# A nanobody against a polyketide cyclase family protein

An arginine on a loop of the target, flanked by a phenylalanine and a glycine, marks one side of this binding site. The rest is built from largely hydrophobic strands and from helices, one of them rich in lysine and arginine. The target is a Rhodobacterales protein of the polyketide cyclase / dehydrase and lipid transport family, and the binder is a nanobody (VHH).

Target sequence: MKLSTREDIEAPIAYVYGRVSDFAGFERRALRQGIQVKRRSDTAPEVGTIWDIAFDFRGRARKVQAELTTLEVDQAIVVESQSDGLIAYTEIELIALSATRTRLIASFDLKAKTLTARLLLQSLKLAKTKLTKRFKARVLDYAETVEDDYRRGQ

Starting nanobody: EVQLLESGGGEVQPGGSLRLSCAASGFDFRVYEMSWYRQAPGKQREWVSIIYDDGDAYYAESVKGRFTISRDNAKNTLYLQMSSLRAEDTAVYYCARISFLRLGVYLDYARYWGQGTLVTVKP

The predicted pose of the binder on its target:
Amino acid sequence: MKLSTREDIEAPIAYVYGRVSDFAGFERRALRQGIQVKRRSDTAPEVGTIWDIAFDFRGRARKVQAELTTLEVDQAIVVESQSDGLIAYTEIELIALSATRTRLIASFDLKAKTLTARLLLQSLKLAKTKLTKRFKARVLDYAETVEDDYRRGQ
Amino acid sequence: EVQLLESGGGEVQPGGSLRLSCAASGFDFRVYEMSWYRQAPGKQREWVSIIYDDGDAYYAESVKGRFTISRDNAKNTLYLQMSSLRAEDTAVYYCARISFLRLGVYLDYARYWGQGTLVTVKP
């Protein structure tokens, strides 16, 4: 099951890339929301970096392992996440539309690795329209935050 | 822009009731989890309750059975019905839009807060 959307951001591509690759910033924001995030290495994130993530969802503790699998300056970031036999590929692709305008293309691709996860994925597919709406709304909000932060810093 | 405006706070006697409201605008309210938090004087802000977009609700142990969270998606409004109020419930109550890594670890959204509404339970 794949979700995809795009947003145009009134900011230079290097700025947008700096924001989407600010993994320390994402770690801090997650911790402030009560999400436990632990990077397995002490070095700056690079391809192969793994995070262990734990949070509560609908009254249940959930655990996710995320791996940075692509990190291409001003171009693309791919994170592979695993939980309960599901694998999610989150991709951010950046395209410079001008010196001050960037297109962000976000995709989320969810696949099942186990028979149990396949059943869960089928039930998620029944809600695909709702999940797509949620994904688009969250990407739009993120893009607006990046744009607003850029504008404030000028 | 995201805006959250709480109302309904005030003074109440122990055992009393209040209903808090949070008017939301600037986003698609129907697709977001919404929460109440509170901050007592000299204390850290603490989670009180969360309601999911489909109406599933969860509560901190300290308020379970006394508080009820609800939402009206047609009116973009979040509610907290508080009953059997106690002195330890005295706090500024905040409405929050919760955004986190539910569908993608990478896309973590900032949590938005209202300005808060004061609830005082008199001795």

All structures and changes in binding described here are predictions, not measurements. Residues are numbered sequentially along each chain, without an antibody scheme. Each variant is built on and compared with the reference, the best design up to that point.

## CDR2 and the target's R58 loop

With Y58R in the binder's CDR2, predicted affinity decreases. The tyrosine lies against the target's loop arginine, R58, and its neighbour G59, and hydrogen-bonds to that arginine's backbone. The variant cannot be placed reliably, but exchanging an aromatic face for a positive charge beside an arginine is a plausible cost.

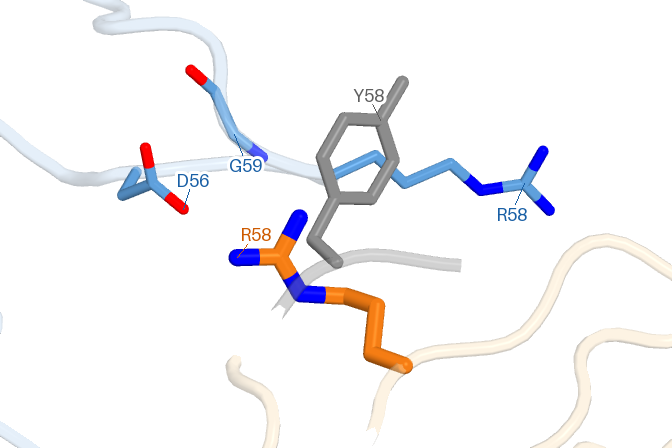
Binder mutation Y58R, with the old side chain in gray, the new one in orange and target D56, R58 and G59 in blue. These views use one predicted model apiece and draw its polar contacts as dashes; some don't hold up in repeat predictions, and the text doesn't count them.

## CDR3 and CDR1 along the helices and strands

The CDR3 double mutant D108R/Y109F is expected to be a weaker binder. In the reference, binder D108 only grazes target F26, R29 and Y142, while Y109 rests on target R138, D141 and Y142. One mutation reverses a charge and the other removes a hydroxyl. With no dependable structure and two changes at once, this variant alone cannot show which matters.

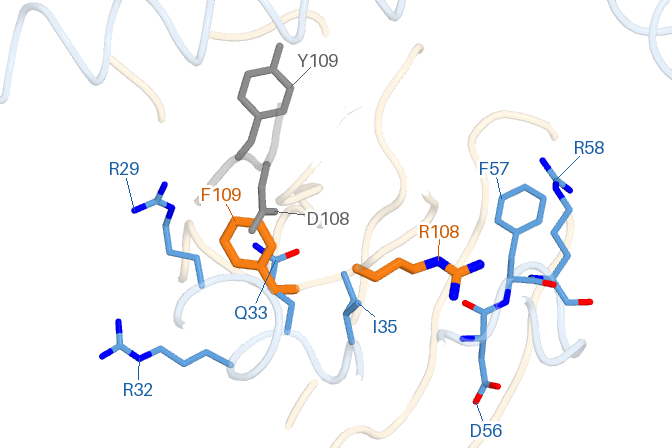
D108R/Y109F laid onto the reference pose, with target residues including R29, Q33, I35 and F57.

D28W, in CDR1, lowers predicted affinity. The aspartate forms a salt bridge with target K133, which a bulky, neutral indole cannot reproduce. Losing that pair is the likely cause, although the variant's binding mode is uncertain.

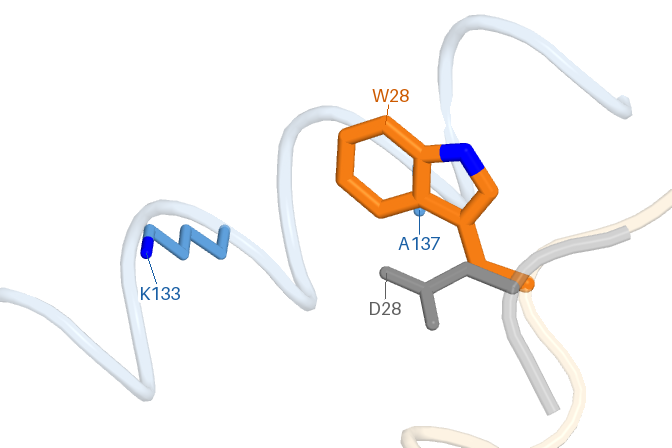
D28W beside target K133 and A137.

L103P, in CDR3, is predicted to destabilize the complex severely. The leucine makes only a glancing contact with target F108, too little to explain the loss, and the variant yields no trustworthy pose. Proline restricts the backbone and lacks an amide hydrogen, so it may distort the loop.

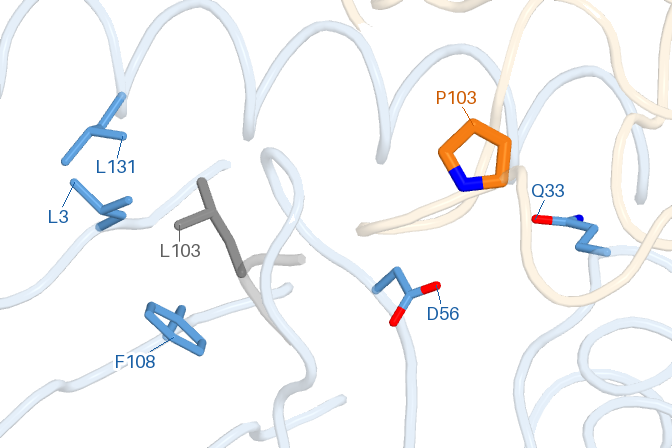
L103P laid onto the reference pose, with target residues including L3, F108 and L131.

For Y32I, in CDR1, predicted affinity falls. The tyrosine lies on target A137 and R138 and hydrogen-bonds to both D141 and the backbone of A137. Where the isoleucine sits is unclear, but it probably lacks the reach to cover this stretch of helix, and it has no hydroxyl. The starting design remains the reference.

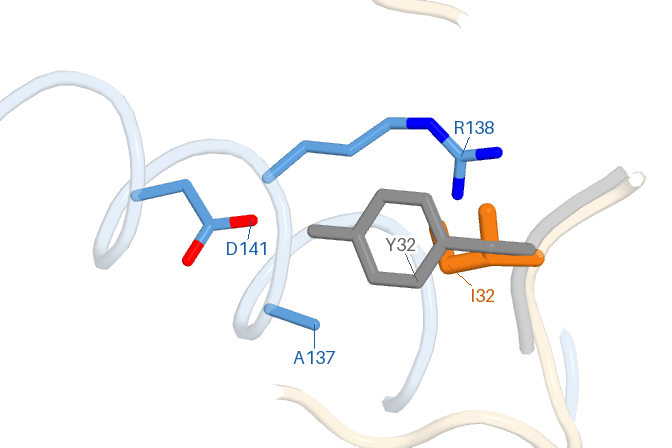
Y32I laid onto the reference pose, near target A137, R138 and D141.

## CDR3 and the hydrophobic surface

R102F/Y106F places two phenylalanines in CDR3, and predicted affinity rises. Binder R102 touches target F57 but sits close to the like charges of R134 and R138, whereas F102 is neutral and meets target F108. At position 106, either ring contacts target F23, F26 and V79. Relief of repulsion and removal of a hydroxyl from nonpolar surroundings could both contribute, and neither mutation is tested alone. Both enter the reference.

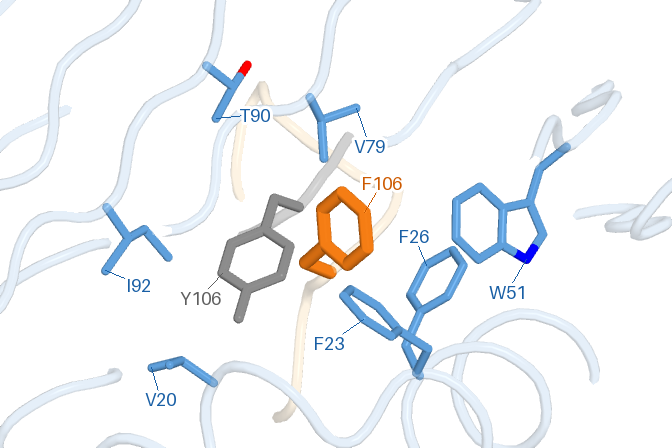
Y106F among target residues including F23, F26, W51 and V79.

Y109F on its own leaves predicted affinity essentially unchanged. In the current reference, binder Y109 hydrogen-bonds through its backbone to target Q33, while F109 nestles against F26, R29, A30, Q33 and I35. The broader packing brings no evident benefit, and tyrosine is retained. This points to D108R as the liability in D108R/Y109F, though the surrounding loop has since changed.

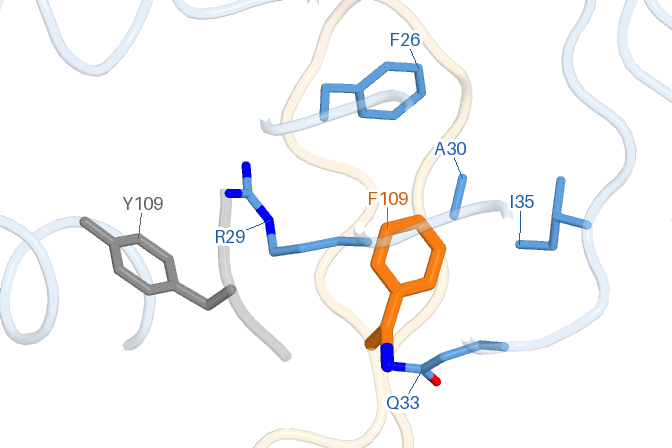
Y109F, with the old binder laid onto the new pose, beside target F26, R29, A30, Q33 and I35.

## The basic patch around K130, K133 and R134

D53H, in CDR2, makes predicted affinity fall steeply. The binder's aspartate forms salt bridges with target R58, K130 and R134, linking the loop to the basic helix. No reliable arrangement emerges for the variant. Histidine is larger and mostly neutral, so it presumably cannot balance this cluster of positive charges.

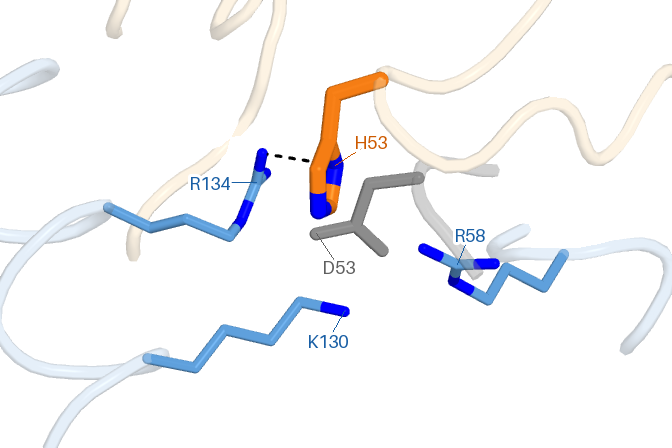
D53H with target R58, K130 and R134.

The CDR1 charge reversal R30D is predicted to stabilize the complex. Binder R30 holds a positive charge near target K133, and D30 replaces that encounter with a salt bridge. In the same model, binder D28 regains its salt bridge to K133 and V31 its packing against it. Turning repulsion into attraction appears to settle this part of CDR1 on the helix, and the mutation is carried forward.

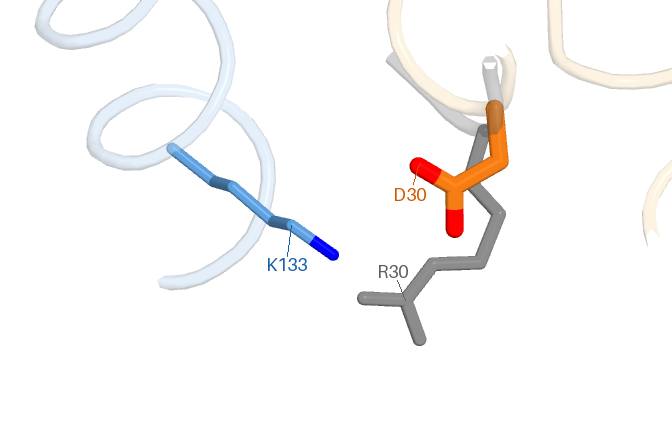
R30D beside target K133.

The D53P variant is expected to be a much weaker binder. The reference aspartate pairs with target K130 and R134, while proline keeps no consistent contact. CDR1 is affected too: binder D28 loses its salt bridge to K133, V31 its backbone hydrogen bond to R134, and Y32 its packing on A137. Lost charge, a constrained backbone or both could be responsible.

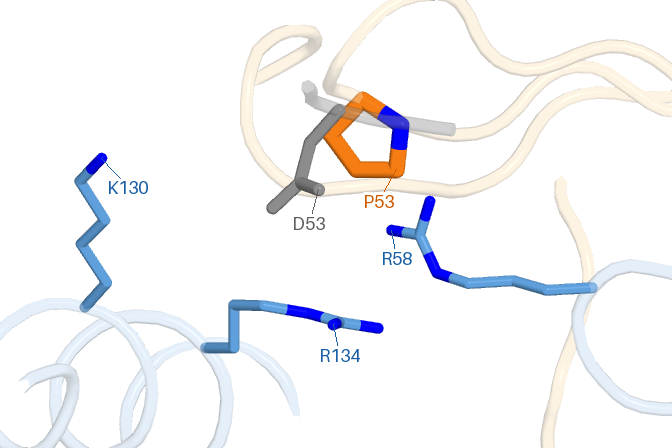
D53P near target R58, K130 and R134.

With D53Q, predicted affinity decreases sharply. Glutamine merely brushes target R58 and R134 in place of the salt bridges, and the backbone hydrogen bond from binder V31 to R134 disappears. Because glutamine is polar and imposes none of proline's constraints, the simplest reading of all three replacements is that this position needs its negative charge. D53 stays.

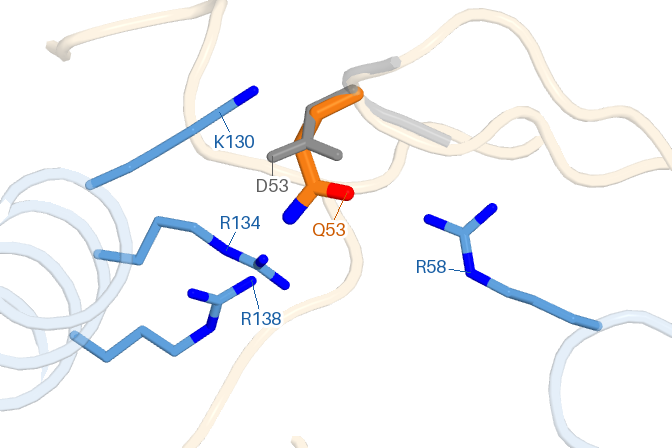
D53Q with target R58, K130, R134 and R138.

## The loop contact, the strand surface and the flanking helices

Y52E/F106N, spanning CDR2 and CDR3, is predicted to destabilize the complex greatly. Binder Y52 lies against target F57 and R58 and hydrogen-bonds to the R58 backbone, while F106 sits among target F23, I77, V79 and T90. The variant's geometry is unresolved. Glutamate gives up the ring despite complementing the arginine's charge, and asparagine is a poor match for mostly nonpolar neighbours, so either or both may account for the loss.

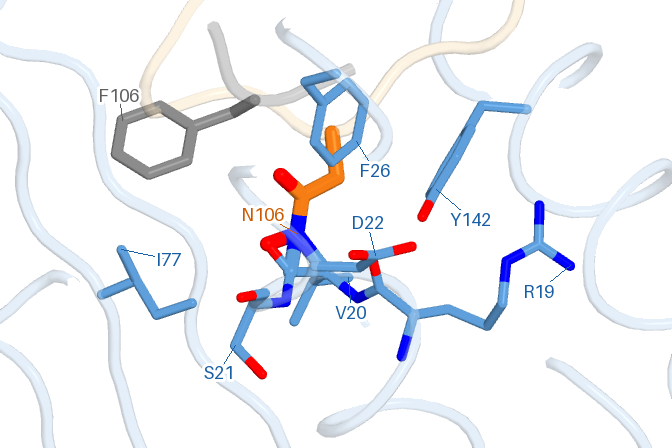
F106N with target residues including V20, F26, I77 and Y142.

D108R as a single CDR3 mutation causes a large decrease in predicted affinity. By now, binder D108 forms salt bridges with target R19 and R29 and leans on R29 and Y142. The new arginine only skims Q33 and I35, and the binder shifts: its F100 meets target R138, while its F106 leaves V79. Repulsion from the target's arginines is a reasonable explanation, consistent with D108R/Y109F.

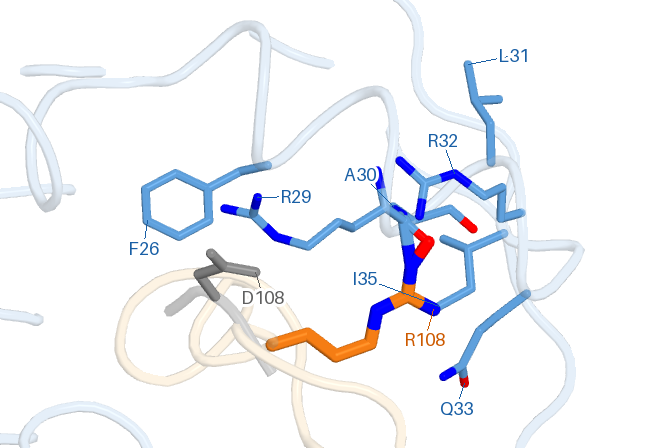
D108R with target residues including R29, R32, Q33 and I35.

Y32D, in CDR1, is expected to give a far weaker binder. The aspartate gains a salt bridge with target R138 but gives up the tyrosine's packing on A137 and R138 and its bond to the A137 backbone. Binder V31 also loses its backbone hydrogen bond to R138, and new packing of D28 on target K133 and Y109 on Q33 does not compensate. Together with Y32I, this suggests that the helix favors a hydroxyl-bearing ring here. Y32 is kept.

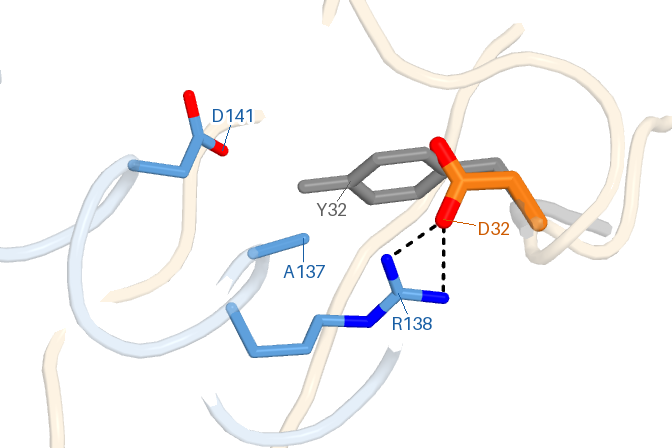
Y32D beside target A137, R138 and D141.

With D108Y, in CDR3, predicted affinity increases greatly. The aspartate's salt bridges to target R19 and R29 give way to a ring that lies against D141, Y142 and T145 and hydrogen-bonds to T145. Binder Y32 and S99 gain hydrogen bonds to target D141, and D53 gains packing on R134. In exchange, binder Y32 and Y52 lose their bonds to the target backbone, and Y58 leaves G59. The fit against the helix apparently outweighs these losses, which suggests that D108R suffers from more than the missing salt bridges. This variant becomes the reference.

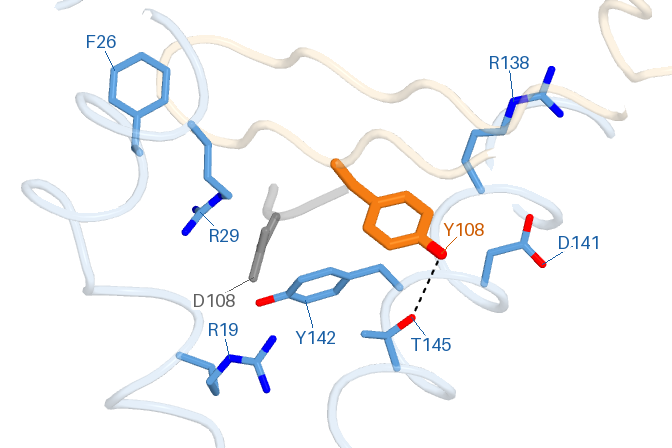
D108Y with target residues including R19, R29, D141, Y142 and T145.

## The interface as a whole

The best design of the series carries R30D/R102F/Y106F/D108Y. It is expected to be a far stronger binder than the start, and its interface is modelled with confidence.

Final nanobody: EVQLLESGGGEVQPGGSLRLSCAASGFDFDVYEMSWYRQAPGKQREWVSIIYDDGDAYYAESVKGRFTISRDNAKNTLYLQMSSLRAEDTAVYYCARISFLFLGVFLYYARYWGQGTLVTVKP

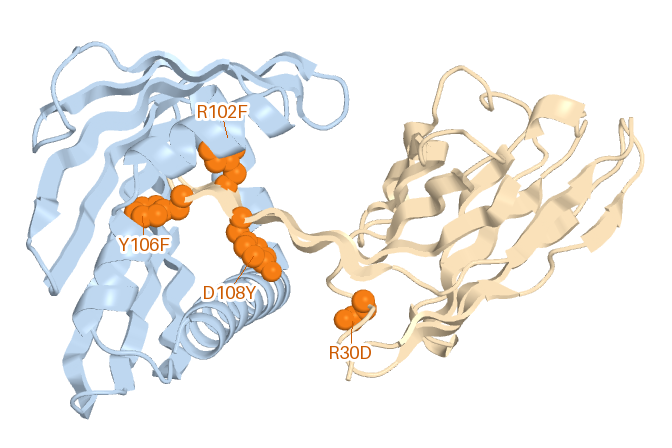
The final complex, with the target in pale blue, the binder in pale orange and side chains that differ from the start as orange spheres.

The predictions favor acidic side chains opposite the target's basic patch. Binder D28 and D30 pair with K133, and D53, which tolerates none of the replacements tried, pairs with K130 and R134. Binder E33, D54 and D56 add salt bridges in the model but are not varied. Tyrosines are favored at binder positions 32 and 108, along the helix from A137 to T145, and at 58, probably also 52, against the R58 loop.

The middle of CDR3 fares best when hydrophobic. In the final model, binder F102 contacts target F26, I35, I53 and F55, L103 contacts T90, F108 and F135, and F106 contacts V20, I77, T90 and I92. Position 109 accepts tyrosine or phenylalanine. The predictions disfavor arginine beside the target's positive charges, proline at 53 or 103, and trading a well-packed aromatic ring for a small polar or charged group, even one that forms a salt bridge.